Antibody design against a Salvia PYRICULARIA ORYZAE RESISTANCE 21-like protein

This site asks an antibody to cover nonpolar side chains while accommodating the positive charges beside them. The target is Protein PYRICULARIA ORYZAE RESISTANCE 21-like from Salvia subgen. Calosphace, possibly a single domain of it. Its largely helical binding surface places proline, tyrosine and methionine near arginine and lysine. All structures and binding effects here are computed estimates, and only experiments could confirm them.

Target sequence: MATENLSIMTLNVDLQCPRCYNKLRKILCDIPQVRDRVYDMNKNQVMITVACCNPEKIRDKLCSKGRKVIKSIIM

Starting antibody Fv: VH: EVQLVESGGGLVQPGGSLRLSCAASGFTLIDYMMTWVRQAPGKGLEWVSYILPGVSYSYYADSVKGRFTISRDNSKNTLYLQMNSLRAEDTAVYYCARDPDYDDDGEEDVWGQGTLVTVSS VL: DIQMTQSPSSLSASVGDRVTITCQASQDISKYLNWYQQKPGKAPKLLIYDADNLQTGVPSRFSGSGSGTDFTFTISSLQPEDIATYYCQQTKSREFTFGQGTKVEIK

In silico complex, binder last:
Amino acid sequence: MATENLSIMTLNVDLQCPRCYNKLRKILCDIPQVRDRVYDMNKNQVMITVACCNPEKIRDKLCSKGRKVIKSIIM
Amino acid sequence: EVQLVESGGGLVQPGGSLRLSCAASGFTLIDYMMTWVRQAPGKGLEWVSYILPGVSYSYYADSVKGRFTISRDNSKNTLYLQMNSLRAEDTAVYYCARDPDYDDDGEEDVWGQGTLVTVSS
Amino acid sequence: DIQMTQSPSSLSASVGDRVTITCQASQDISKYLNWYQQKPGKAPKLLIYDADNLQTGVPSRFSGSGSGTDFTFTISSLQPEDIATYYCQQTKSREFTFGQGTKVEIK
Repeated sequence: MATENLSIMTLNVDLQCPRCYNKLRKILCDIPQVRDRVYDMNKNQVMITVACCNPEKIRDKLCSKGRKVIKSIIM
Repeated sequence: EVQLVESGGGLVQPGGSLRLSCAASGFTLIDYMMTWVRQAPGKGLEWVSYILPGVSYSYYADSVKGRFTISRDNSKNTLYLQMNSLRAEDTAVYYCARDPDYDDDGEEDVWGQGTLVTVSS
Repeated sequence: DIQMTQSPSSLSASVGDRVTITCQASQDISKYLNWYQQKPGKAPKLLIYDADNLQTGVPSRFSGSGSGTDFTFTISSLQPEDIATYYCQQTKSREFTFGQGTKVEIK
């Protein structure tokens, strides 16, 4: 069984938009590989910890599910 | 049963301060967007403030910015509105409310009964 | 800040009448508009969210439509229990502004 590696991703999102913030919370809750998240409300950024052998797949899932909310993802 | 109960209203002089409480039962307050809405006697609804779920971010109507502070105490499952430098125009019934969830499986809005604040000499 | 203009301010109608209330936003709010009912002496209750979605348990005689800046709330057949004040609220901007309200009475 492959050992899962932890990856850090930074999401750029308008966290001060209540509808956008709540949509992001639900998207992240629906992705079990997201183990931790830290919100920076001043920078409009969320730093997430992702446990996956292929973190590129998780980034692609975030781009798809969050197209209207997530402005960009930094890996 | 899901319930919100406001308290702390009363008569206060202009320039005074008052803290409203909103005790939540049947749900965990920090998981929901919470708001304060007020209604002056015989007038319409006026949005006052919200606090986002899970973080300490809040926002205020221009009419109360710098004077009012929304907060919560998670150990008491209670929302607060600290009102400073009160003015006659702040006289109103104050409601706390849990915002609806805007999804297919969303939960309904929940409102308290309101608490009256009167600002008068 | 987004201003919400609601009309009429009051109306009087007979049981069974179709009642229409309008709400106009000062700028485009897409479909981010709610309609609330407030009965005398009670807290408000959400009837319609995002312009045209009926909240669970709300009778089907209530409906909403519109997008952008112009929105309509309709009671297809007014009932005695519909005596209330109705408010629109925009939820697009950070200040969730209400309209002034429409008081609905029975003749």

Antibody residues are marked HC (heavy chain) or LC (light chain), and unmarked residues belong to the target. Numbering is sequential along each chain and follows no antibody scheme.

In the starting model, HC Met33, HC Tyr50, HC Leu52 and LC Phe96 gather around the target's Pro18, while CDR-H2 covers Tyr21 and reaches Tyr39 and Met41. Salt bridges join LC Asp50 to Arg19 and HC Asp101 to Lys26. This design is the first lead, and each step is made from and compared with the current lead.

The first step combines HC Val55Ile, HC Gly106Lys and LC Thr91Met, and predicted affinity rises. In CDR-H2, HC Val55 lies against Tyr21 and Tyr39, and the longer isoleucine also reaches Met41, plausibly covering more nonpolar surface. HC 106 in CDR-H3 has no stable contact before or after. In CDR-L3, LC Met91 gives up the threonine's hydrogen bond to Arg19, and elsewhere HC Tyr57 stops packing against Gln16. This step cannot apportion credit, and all three mutations enter the current lead.

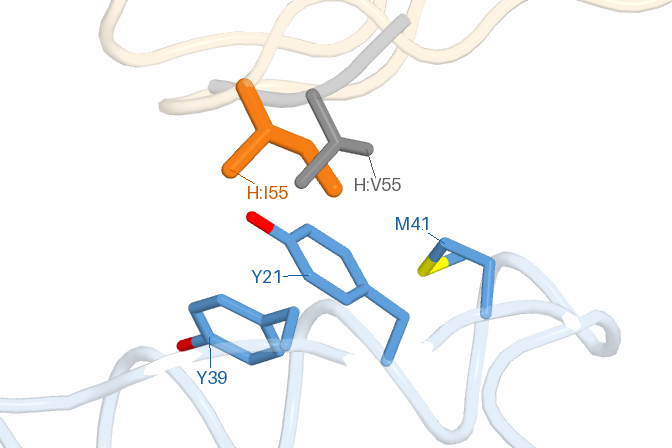
HC Val55Ile beside Tyr21, Tyr39 and Met41, with the old side chain in gray, the new one in orange and target residues in blue. Only one of the repeated predictions is pictured each time, with dashes for its possible hydrogen bonds; the description keeps to bonds found in a majority of the models.

Together, HC Tyr50Lys, HC Leu52Trp and HC Tyr57Arg are predicted to diminish binding sharply. In the lead, these CDR-H2 residues cover Pro18, Tyr21 and Met41. The variant cannot be placed reliably on the target, so its contacts are unknown. Adding positive charge and a bulky ring probably suits this nonpolar patch poorly. The lead stands.

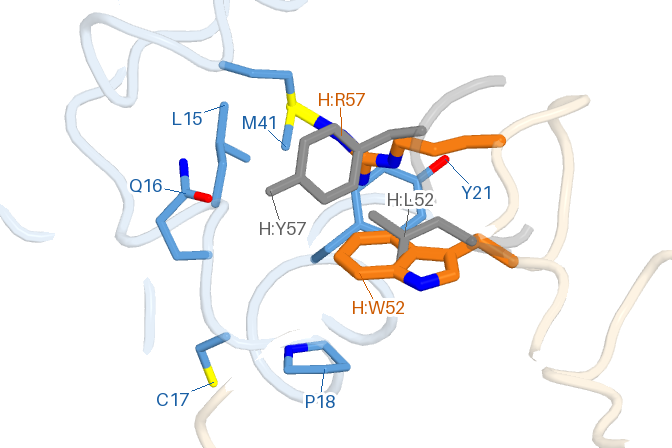
HC Leu52Trp and HC Tyr57Arg near Gln16, Pro18, Tyr21 and Met41.

With HC Asp31Glu, HC Pro53Leu and HC Tyr102Gln, predicted affinity falls steeply. In CDR-H1, HC 31 loses its backbone hydrogen bond to Arg25. HC Leu53 retains the proline's backbone hydrogen bond to Tyr21 and its packing on Tyr21 and Arg25, and adds Asn22. In CDR-H3, HC Gln102 rests on Arg19 as the tyrosine did. Most contacts survive, so the cost may lie partly in losing the proline's hold on loop shape. None of the three is kept.

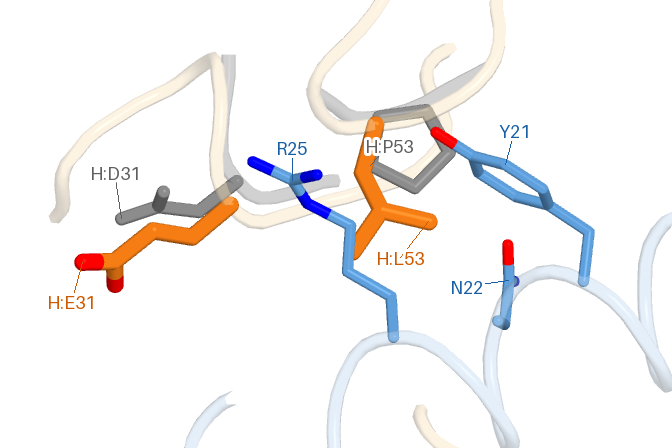
HC Pro53Leu and HC Asp31Glu with Tyr21, Asn22 and Arg25.

The combination of HC Tyr102Asp, HC Asp103Trp and LC Phe96Leu leaves predicted affinity essentially unchanged. HC 102 lets go of Arg19, and HC 103 trades a salt bridge with Lys23 for packing along Lys23 and Lys26. LC 96 in CDR-L3 stays on Pro18. The antibody shifts, bringing HC Asp31 into a salt bridge with Arg25 and LC Tyr32 against Cys17 and Cys20. Gains and losses may cancel, and the lead is retained.

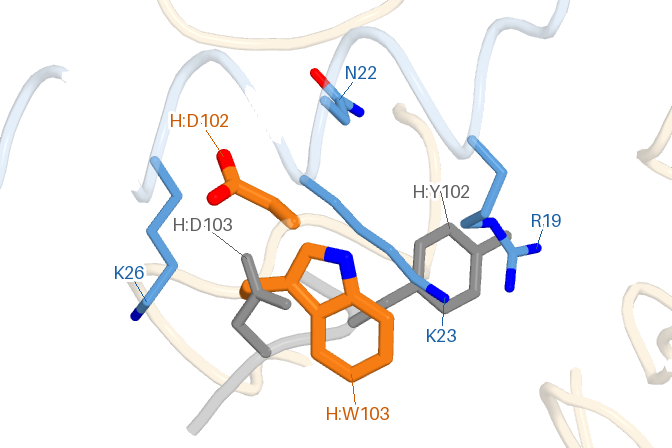
HC Asp103Trp and HC Tyr102Asp near Arg19, Lys23 and Lys26, with the old antibody laid onto the new pose.

HC Tyr57Gly alone causes a large fall in predicted affinity. The tyrosine packs against Met41, whereas the glycine variant yields no trustworthy binding arrangement. Removing the ring likely uncovers the methionine and loosens CDR-H2, so the tyrosine stays.

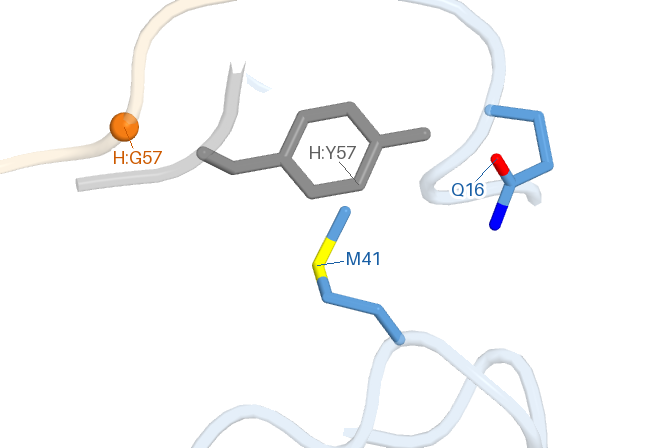
HC Tyr57Gly beside Gln16 and Met41.

Next comes the reversion HC Ile55Val, which is predicted to diminish binding. Valine still touches Tyr21 and Tyr39 but falls short of Met41, and a new salt bridge from HC Asp31 to Arg25 does not compensate. This isolates one mutation from the first step and suggests that the extra carbon fills useful space. Isoleucine remains.

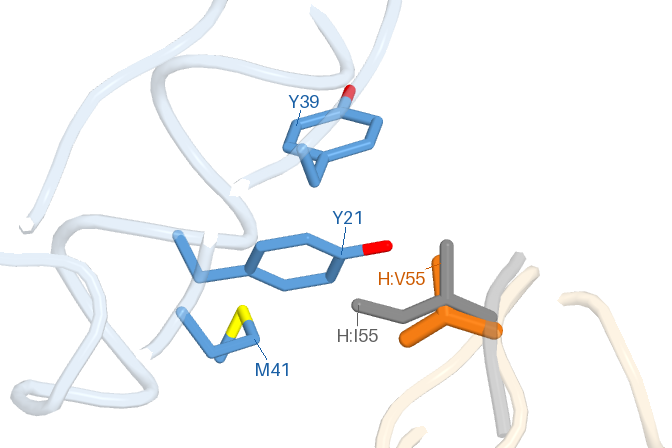
HC Ile55Val with Tyr21, Tyr39 and Met41.

On its own, LC Phe96Leu is predicted to boost binding. Both side chains pack against Pro18, so the contacts alone do not explain the gain. A smaller, more flexible leucine may fit better among the residues surrounding the proline. The mutation joins the current lead.

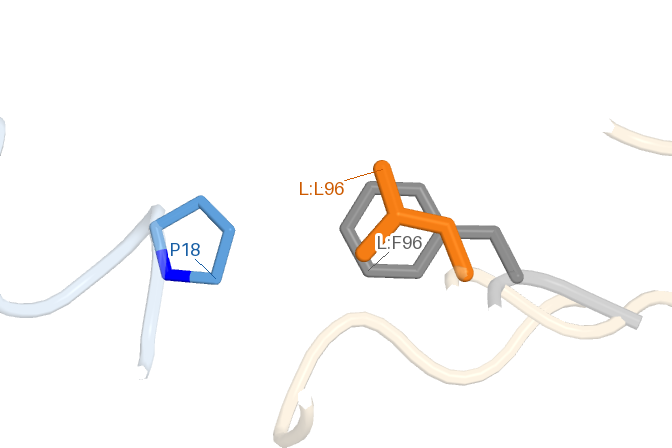
LC Phe96Leu next to Pro18.

When CDR-H3 receives HC Pro100Ile, HC Asp105Glu and HC Asp109Glu, predicted affinity falls. None of these positions holds a lasting target contact in either design. HC Asp31 gains a salt bridge to Arg25 and HC Asp99 a hydrogen bond to Asn22, which leaves the decline unexplained by contacts. The set is dropped.

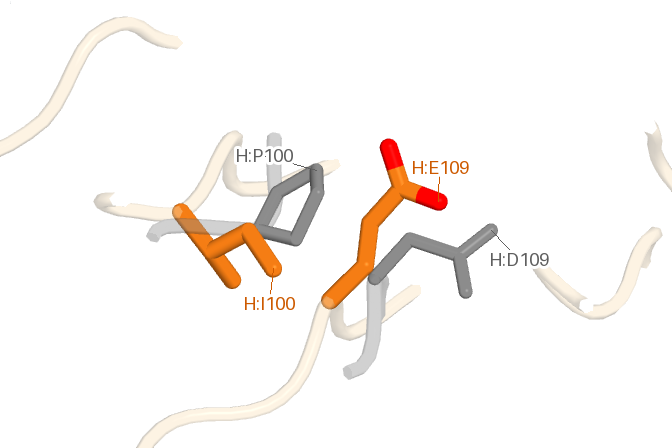
HC Pro100Ile and HC Asp109Glu, with no target residue close enough to draw.

Combining HC Pro100Ile with HC Tyr102Asp and HC Asp103Ser lowers predicted affinity. HC Ile100 only grazes Arg19, while HC Asp102 replaces the tyrosine's packing on Arg19 with salt bridges to Arg19 and Lys23. HC 103 moves from brushing Lys26 to packing against it, and HC Asp31 pairs with Arg25. Exposed salt bridges compete with water and may repay too little to offset the other changes. The lead is unchanged.

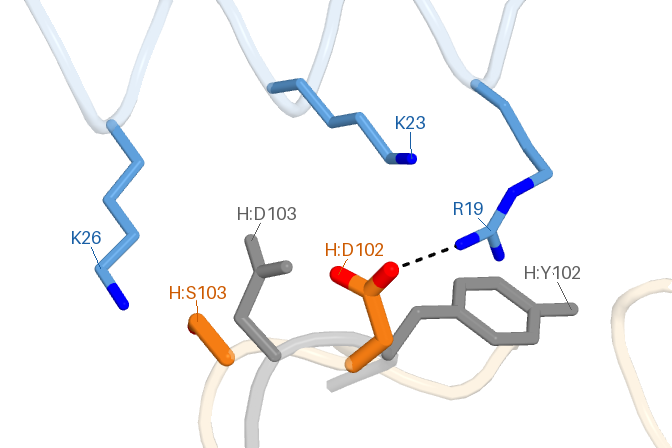
HC Tyr102Asp and HC Asp103Ser with Arg19, Lys23 and Lys26.

For HC Gly54Lys, HC Tyr102His and LC Leu96Gly together, predicted affinity drops a long way. HC 54 in CDR-H2 goes from skimming Tyr21 to lying against Arg25, putting like charges close together. HC 102 loses Arg19, and LC 96 loses Pro18. Any of these could contribute, and none is carried forward.

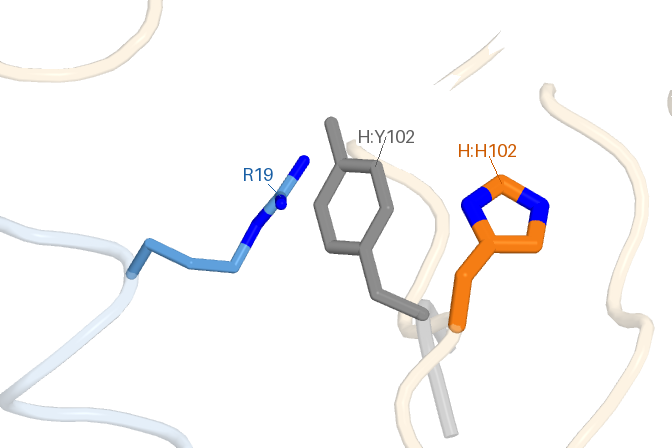
HC Tyr102His beside Arg19.

The single mutation HC Leu52Asp is predicted to diminish binding greatly. Leucine spans Pro18 and Tyr21, but aspartate touches only Tyr21. Besides losing packing, it probably pays to shed water in a nonpolar setting. Leucine is kept.

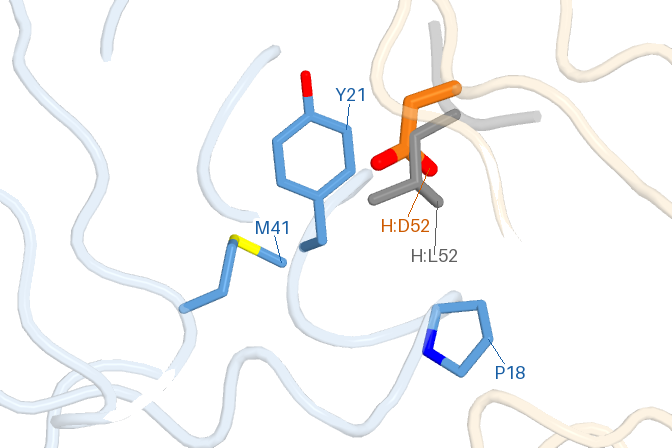
HC Leu52Asp among Pro18, Tyr21 and Met41.

Tested by itself, HC Pro100Ile makes predicted affinity fall. Neither residue engages the target steadily, so proline may help by restraining CDR-H3. This mutation could account for some of the decline in both earlier combinations containing it. The proline stays.

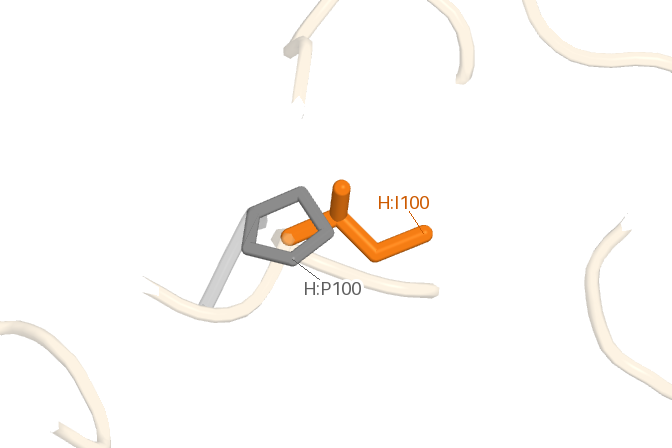
HC Pro100Ile, with no target residue within drawing range.

A step with HC Leu52Phe, HC Asp101Met and LC Arg94Ala brings a steep decline in predicted affinity. HC Phe52 keeps Tyr21 but exchanges Pro18 for Met41. HC Met101 abandons the Lys26 salt bridge for packing and a backbone hydrogen bond with Arg19. In CDR-L3, LC Arg94 packs on Gln16 and hydrogen-bonds to it backbone to backbone, whereas alanine merely brushes Gln16 and Pro18. New polar links from HC Tyr59 to Gln16, and from HC Asp103 and LC Met91 to Arg19, apparently cannot replace what is lost. The lead holds.

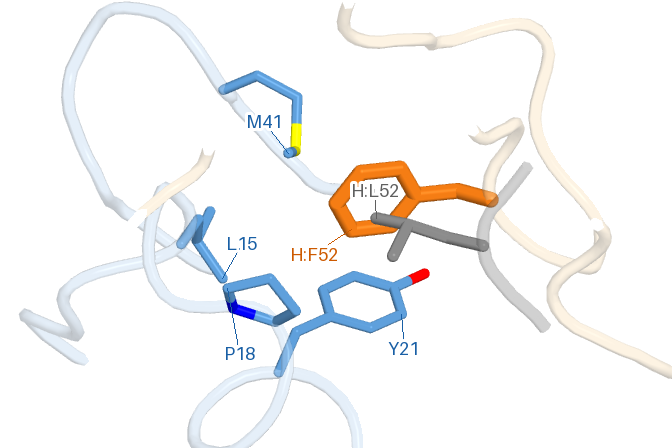
HC Leu52Phe with Leu15, Pro18, Tyr21 and Met41.

In CDR-L1, LC Tyr32Trp is predicted to diminish binding. Tyrosine lies against Cys17, Arg19 and Cys20. Tryptophan keeps the latter two but leaves Cys17 and reaches Lys23, suggesting that the larger ring sits less comfortably here. It is not adopted.

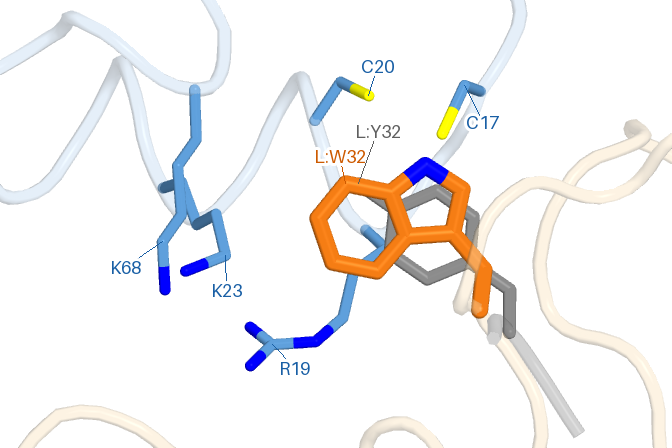
LC Tyr32Trp near Cys17, Arg19, Cys20 and Lys23.

With HC Glu108Leu in CDR-H3, predicted affinity goes down. Neither side chain has a persistent target contact, and HC Asp31 gains its salt bridge to Arg25, so contacts offer no explanation. Removing negative charge may weaken longer-range attraction to this basic surface. Glutamate is retained.

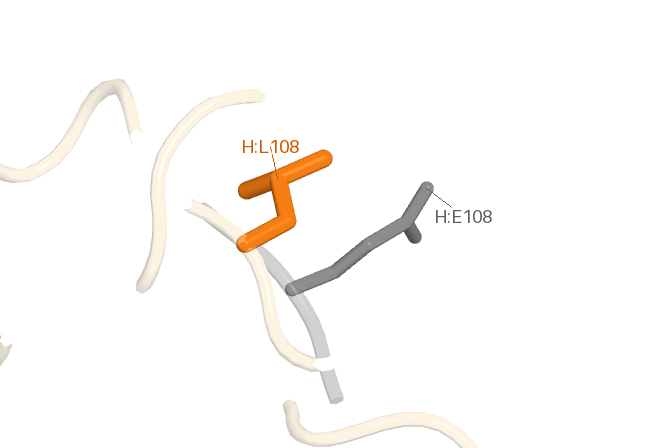
HC Glu108Leu, with no target residue near enough to show.

LC Tyr32His leaves predicted affinity about level. Histidine keeps Cys17 but loses the tyrosine's contacts with Arg19 and Cys20, while LC Asp50 gains packing against Arg19. The position seems to tolerate a smaller ring better than a larger one. With no clear gain, tyrosine stays.

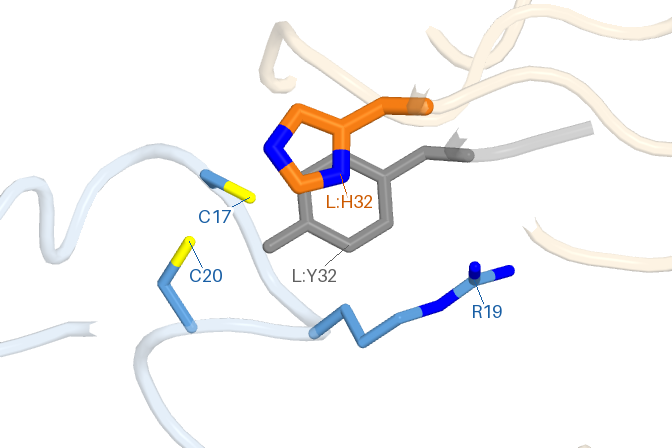
LC Tyr32His with Cys17, Arg19 and Cys20.

In CDR-L2, LC Asp50Tyr lowers predicted affinity. The salt bridge to Arg19 gives way to packing against the same arginine, which appears to be a poor substitute for an opposite charge. The lead keeps aspartate.

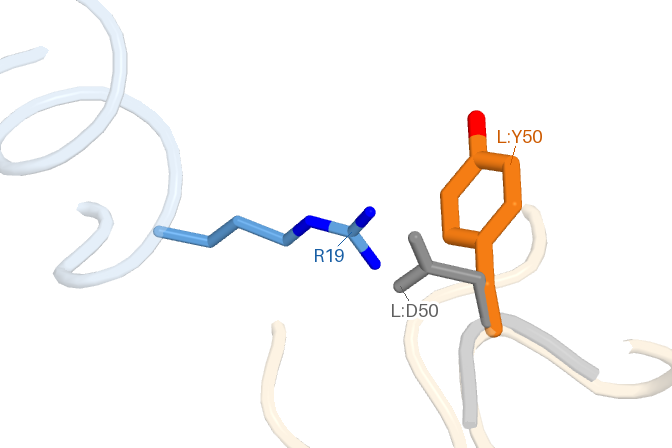
LC Asp50Tyr beside Arg19.

The best design overall carries HC Val55Ile, HC Gly106Lys, LC Thr91Met and LC Phe96Leu. Its predicted affinity is far above that of the starting antibody, although the modelled interface is only moderately confident. In this model LC Lys92 forms a salt bridge with Asp14, and HC Ile55 packs on Tyr21 and Tyr39 without its earlier Met41 contact.

Final antibody Fv: VH: EVQLVESGGGLVQPGGSLRLSCAASGFTLIDYMMTWVRQAPGKGLEWVSYILPGISYSYYADSVKGRFTISRDNSKNTLYLQMNSLRAEDTAVYYCARDPDYDDDKEEDVWGQGTLVTVSS VL: DIQMTQSPSSLSASVGDRVTITCQASQDISKYLNWYQQKPGKAPKLLIYDADNLQTGVPSRFSGSGSGTDFTFTISSLQPEDIATYYCQQMKSRELTFGQGTKVEIK

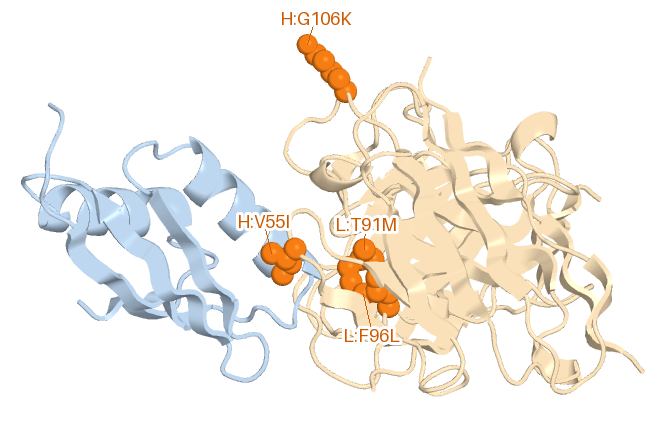
The whole final complex, with the target in pale blue, the antibody in pale orange and side chains that differ from the start as orange spheres.

The predictions favor a closely fitted nonpolar core over the target's Pro18, Tyr21, Tyr39 and Met41. Single mutations support leucine over aspartate at HC 52, isoleucine over valine at HC 55, tyrosine over glycine at HC 57 and leucine over phenylalanine at LC 96. HC Met33, HC Tyr50 and HC Pro53 complete this core, though their individual contributions are untested.

Around it, the predictions favor an acidic partner for Arg19 at LC 50 and a modest ring, tyrosine or histidine, at LC 32. HC Asp101 on Lys26, HC Tyr102 on Arg19 and LC Arg94 on Gln16 are reasonable to preserve, though each was changed only in combination. HC Pro100 and HC Glu108 are favored despite lacking steady target contacts. The changes to avoid are putting charge into the core, stripping its side chains down to glycine, oversizing the rings, and assuming that added salt bridges will raise predicted affinity.